Q: The target is a DUF4426 domain-containing protein from Alteromonadaceae.

Its sequence is: MNQRHIAYLLPLVTAFFLLLSGQAAAEQKKQLGDWDVHFIVVNTTFFTPEVARSYGIVRSKYNALVNISVLDKATKEAQVVSVSGTATNLLGTVKSLTFKRVQEEDAIYYLAPLSFNDRETFRFNIEVQRGNDTQTLKFQQEMFVE

The starting minibinder is: MTLAEQILSDGAQAKKDYVASGKSAQELLAAFKEFLKAVKADPDLKKAWDKDSDRIMKHFFKLIFQ

The predicted pose of the binder on its target:
């Protein structure tokens, strides 16, 4: 029984790694000052209920999560910073992003909820600040209900 | 060996491959979604996934955002 599941797992893990060999798409990190700033916007329905609860995420087909992770460019260590920003749709509606810091071992995530409608496009304007070092991250993303 | 244990046992290699690939977190997420479709299409693998999905999800989240 368990060995039968193991036999099926090997092809699936291999398929996962083959997908990693595909072509690169739009950049999801930017070097800003002394930082590598990673960003992604994920539908909250991607997370299991327990993981969403542990991160304080309200799961809904109309809710996304904005994740910002800030690494020191030289050491790759996660940085404690201030993160703030907005998401503005194409009609000019401005939504403020409220980031919460989540630490898991040596990882630090800045997570903000964002409600959206199917096919809504947002322009993000996010500031990352520590002391006198202020960096601005701008990107655009269209959201789809999944 | 469970699905989660197989992914976790290859965790260091998976991180190394991710870093070497130059792929964005969005591309890795898309690849993982396709992987999950394949798992859920097989009743036996879906049952294994349902037992360990929280651990796998947290591991994947850390992989792409660390």

All structures and binding effects here are computed predictions, not measurements.

What's the likely effect of Leu29Phe in the binder?

A: Likely no real change, so the baseline, the best design so far, keeps leucine. From helix 2, either side chain rests against the target's Ile40, Val42 and Phe46, which suggests this hydrophobic patch accepts a ring without rewarding it. Elsewhere, binder Tyr18 gains a hydrogen bond to target Gln28, with no clear net benefit.

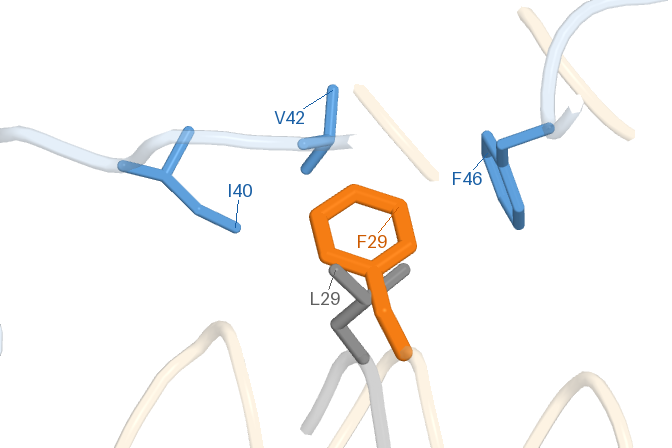
Leu29Phe, with the old side chain in gray, the new one in orange, and target Ile40, Val42 and Phe46 in blue. Dashes in these pictures mark polar contacts in a single prediction; the text counts only contacts that most of the models share.

Q: Would the Val39His mutant hurt the binder's grip on the target?

A: No, binding is predicted to hold steady, and the baseline stays. Neither valine nor the larger, more polar histidine keeps a steady contact with the target from this spot in helix 2, which may be why the swap matters little.

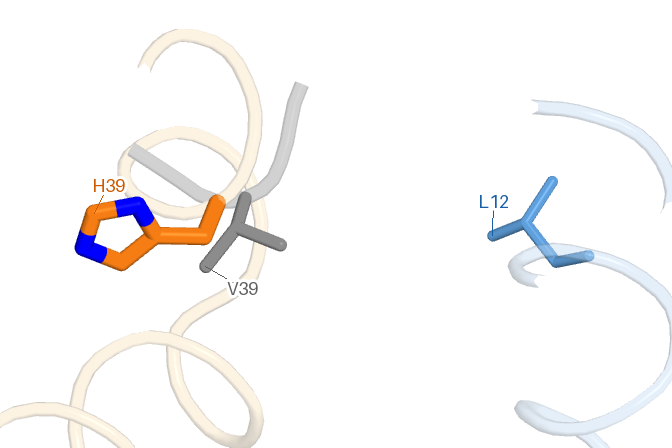
Val39His, shown with the target's Leu12.

Q: How does Ala25Ser compare with the baseline?

A: It probably matches the baseline and isn't kept. The binder's Ala25, early in helix 2, touches target Gln28 and Ile40. Serine retains only the Ile40 contact, and its hydroxyl finds no hydrogen bond across the interface. Either small side chain seems to fit.

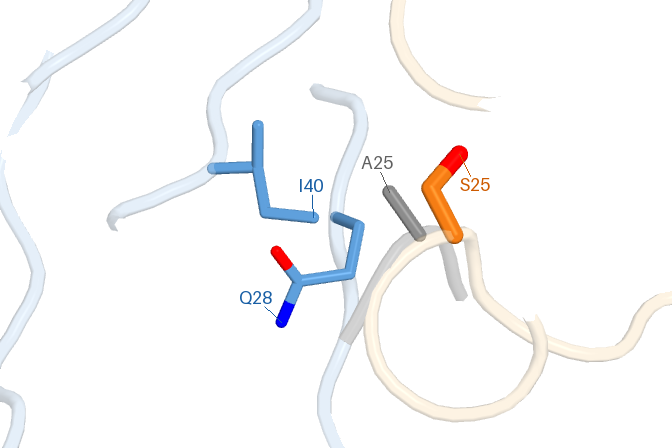
The binder's Ala25Ser swap, with target Gln28 and Ile40.

Q: Can you tell me whether Asp54Ala improves or worsens binding?

A: Neither; it looks neutral in the predictions, so aspartate stays. In helix 4, Asp54 hydrogen-bonds to target Thr48 but lies close to the like charge of target Glu50. Alanine still touches Glu50 while shedding both the bond and the charge, so the loss and the relief may cancel.

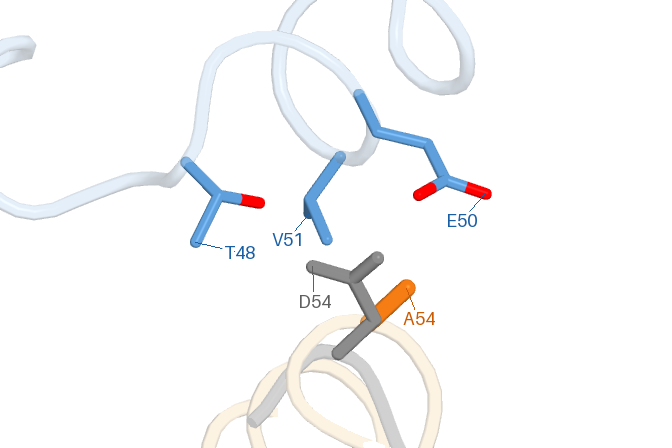
Asp54Ala, with the target's Thr48, Glu50 and Val51.

Q: Does Phe60Thr sacrifice binding strength?

A: No, predicted strength is preserved, though without a gain the baseline stands. Neither residue at this helix 4 position has a lasting contact with the target. Some neighboring contacts rearrange, but the large ring appears unnecessary for the interface.

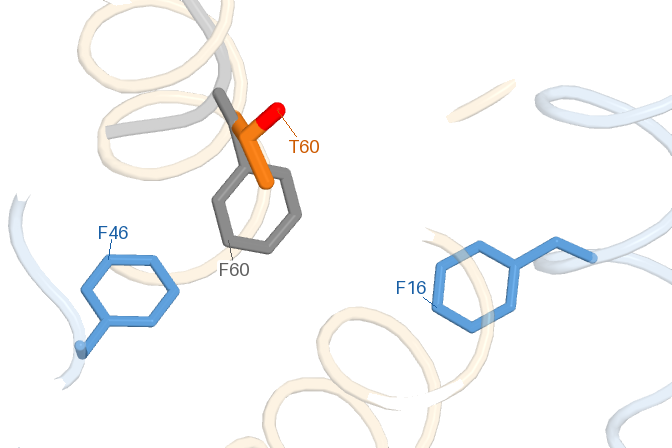
Phe60Thr, with the target's Phe16 and Phe46.

Q: What's the likely effect of Lys33His?

A: Likely a loss in binding, so lysine stays. From helix 2, Lys33 lies against target Phe46 and forms a salt bridge with target Glu146. Histidine is shorter and mostly uncharged, so it may be unable to do both jobs. That is an inference, because the mutant can't be placed reliably on the target.

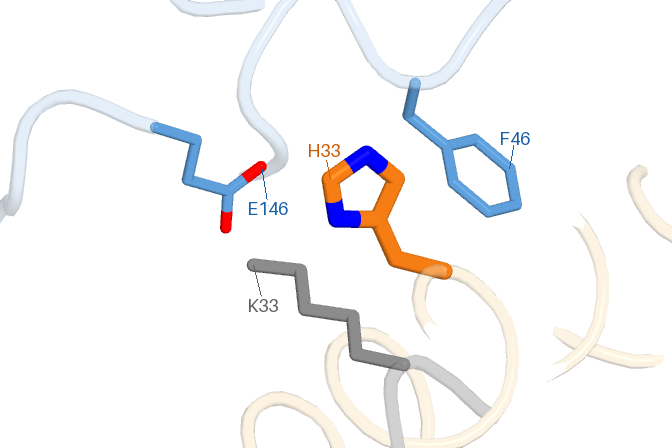
Lys33His, with the target's Phe46 and Glu146.

Q: Would Met57Gln weaken the binder's hold?

A: No, binding is expected to stay level, and the baseline keeps methionine. Met57 in helix 4 nestles among target Phe46, Phe47, Thr48 and Val51. Glutamine still meets the rings and the valine, and it hydrogen-bonds to the Thr48 side chain and the backbone of Phe46 and Thr48. Those bonds may only repay the cost of taking a polar amide out of water.

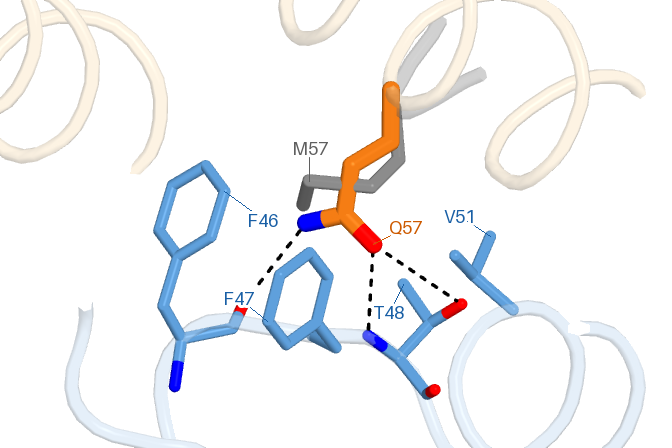
Met57Gln, with the target's Phe46, Phe47, Thr48 and Val51.

Q: How does Phe61Asp fare against the baseline?

A: It probably underperforms, and it is set aside. Phe61 reaches from helix 4 into a largely hydrophobic patch made of target Phe47, Tyr55, Tyr109 and Leu111. The mutant has no dependable pose, so its contacts are unknown, but a short, charged carboxylate is plausibly a poor partner for that surface.

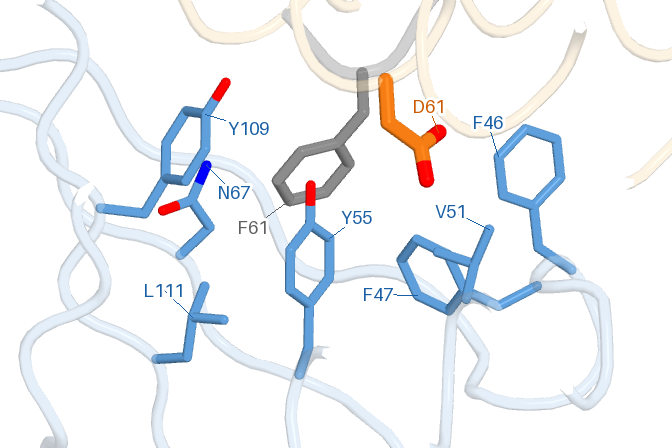
Phe61Asp laid onto the earlier design's pose, with target Phe46, Phe47, Val51, Tyr55, Asn67, Tyr109 and Leu111.

Q: Does Lys33Tyr improve or worsen binding?

A: It is predicted to worsen it, so lysine stays again. Tyrosine could in principle lean on target Phe46, but it has no positive charge for target Glu146. Its placement is too uncertain to confirm this, though the histidine and tyrosine results both suggest a preference for a flexible, positive side chain.

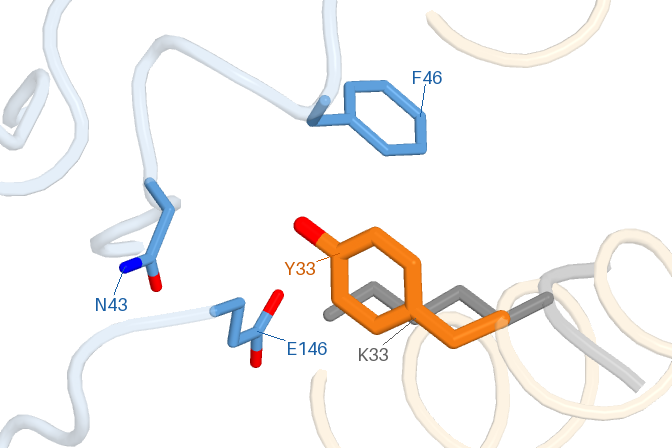
Lys33Tyr, with the target's Asn43, Phe46 and Glu146.

Q: Does Glu27Leu cost any binding strength?

A: Yes, predicted strength falls, and the swap is dropped. The binder's Glu27, in helix 2, sits against the target's Ala24 and Ala25. Leucine might seem a natural partner for alanines, yet the mutant gives no trustworthy bound arrangement. The contacts don't explain this loss.

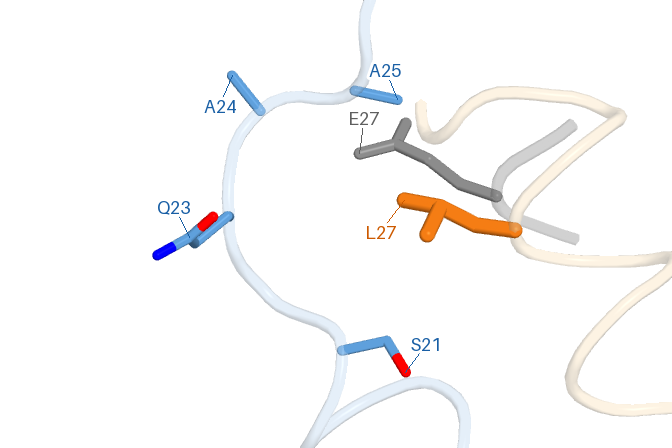
Glu27Leu, with the target's Ser21, Gln23, Ala24 and Ala25.

Q: What is Leu45Met likely to do?

A: Likely very little to binding, so the baseline is unchanged. Leu45 in helix 3 touches target Tyr8 and Leu9, whereas methionine only grazes Tyr8. Meanwhile binder Phe65 picks up contacts with target Phe47 and Leu65, which may compensate.

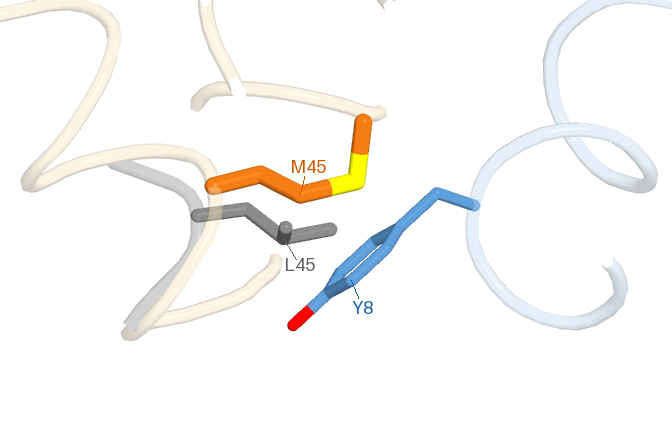
Leu45Met, with the old binder laid onto the new pose and target Tyr8 shown.

Q: Would the Phe35Tyr mutant hurt the binder's grip?

A: No, it is predicted to improve it greatly, and it becomes the baseline. Phe35 in helix 2 presses against target Leu12 and Phe16, while tyrosine leaves those and just brushes target Leu9. The added hydroxyl makes the ring more polar, but it forms no hydrogen bond to the target. The contacts don't account for the gain.

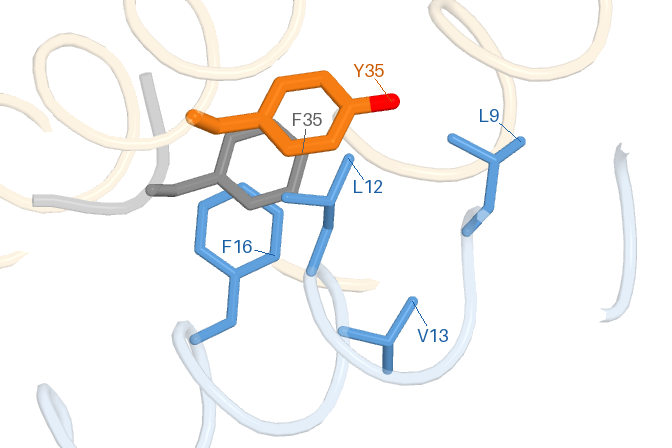
Phe35Tyr, with the target's Leu9, Leu12, Val13 and Phe16.

Q: How does adding Asp54Thr compare with this baseline?

A: It probably outperforms it, and the baseline becomes Phe35Tyr+Asp54Thr. Threonine trades aspartate's hydrogen bond to target Thr48 for one to target Glu50, and it touches target Val51. Along helix 4, binder Lys58 gains a hydrogen bond to target Ser54 and contacts with target Val51 and Glu104. Since alanine is neutral on the earlier baseline, removing the charge seems insufficient. Offering Glu50 a hydroxyl donor may be what helps.

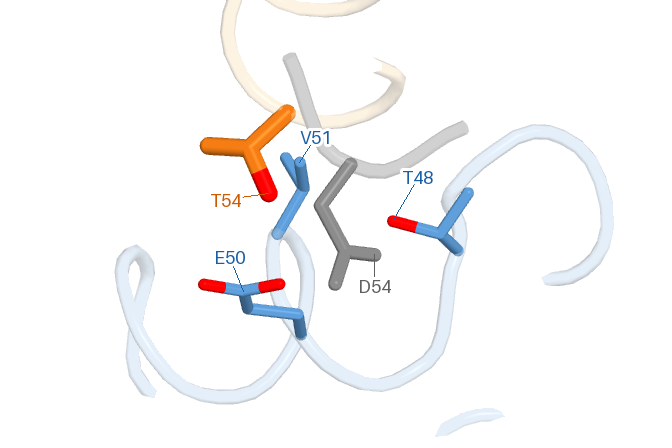
Asp54Thr, with the target's Thr48, Glu50 and Val51.

Q: Can you tell me whether Phe61Val improves or worsens binding?

A: It improves predicted binding by a wide margin and joins the baseline. Before the swap, Phe61 touches target Phe47, Tyr55, Asn67 and Tyr109. Valine keeps only Phe47 and Tyr55, and binder Phe65 now reaches target Phe47 too, although binder Lys58 loses its bond to target Ser54. A smaller side chain may let helix 4 settle more comfortably, and the aspartate result suggests it should remain nonpolar.

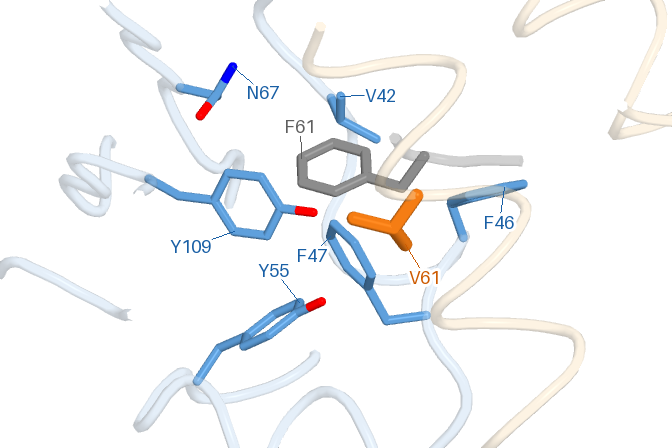
Phe61Val, with the target's Val42, Phe46, Phe47, Tyr55, Asn67 and Tyr109.

Q: Does Asp17Ile sacrifice binding strength?

A: No, computed strength is about the same, and the swap isn't carried forward. Neither residue engages the target consistently from this position in helix 1, so the added hydrophobic surface apparently has nothing to work with.

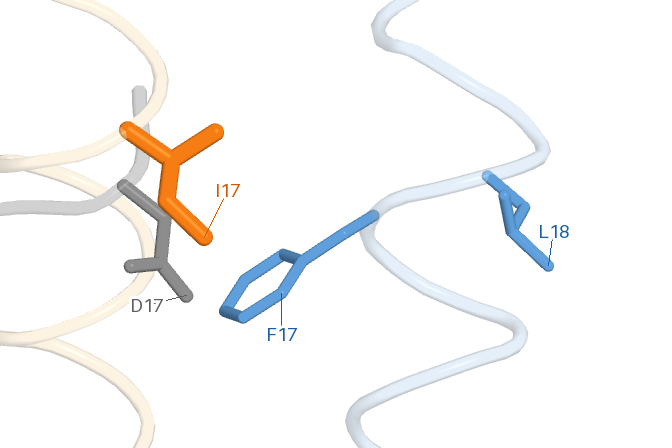
The binder's Asp17Ile swap, with target Phe17 and Leu18.

Q: What's the likely effect of Gln6Met?

A: Likely a large loss in binding, so glutamine stays. Neither side chain holds a steady contact with the target from helix 1, yet the binder's pose shifts. Binder Ser24 and Gln26 lose touch with target Gln28, including a hydrogen bond from the Gln26 backbone. Binder Lys58 and Val61 gain contacts with target Ser54 and Tyr109, respectively. The harm seems indirect, and the contacts don't reveal why methionine moves the binder.

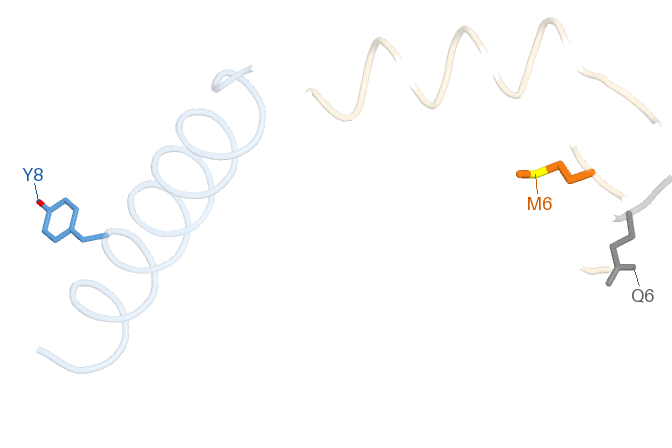
Gln6Met, with the target's Tyr8.

Q: Which design comes out best overall?

A: Phe35Tyr+Asp54Thr+Phe61Val, which is predicted to bind far better than the start and has a confidently modelled interface.

Its sequence is: MTLAEQILSDGAQAKKDYVASGKSAQELLAAFKEYLKAVKADPDLKKAWDKDSTRIMKHFVKLIFQ

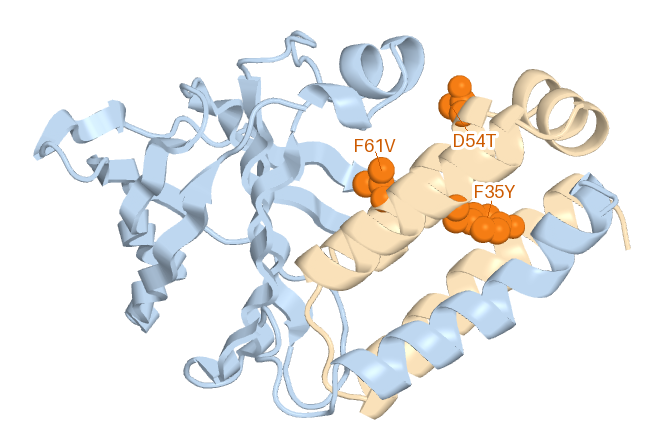
The whole final complex, with the target in pale blue, the binder in pale orange, and the side chains that differ from the start as orange spheres.

Q: What does this target want from a binder?

A: The predictions favor a hydrophobic center edged with matched polar partners, carried mainly by helices 2 and 4. On helix 2, that means a small residue at 25 beside target Ile40, Gln26 bonding to target Gln28 and Val41, and leucine or phenylalanine at 29 against target Ile40, Val42 and Phe46. Lysine at 33 supplies the charge for target Glu146.

On helix 4, they favor threonine at 54 for target Glu50, methionine or glutamine at 57, and a compact, nonpolar valine at 61 against target Phe47 and Tyr55. In the final model, binder Phe65 spreads across target Ile40, Phe47, Asn67, Tyr109 and Leu111, while binder Lys58 and Lys62 pair with target Glu104 and Asp106, though no swap tests these binder positions.

Tyrosine at 35 is strongly favored, and Gln6 and Glu27 are best kept, all for unclear reasons. The predictions argue against a negative charge at 61, against replacing Lys33 with a ring, and against assuming that a position without target contacts is free to change.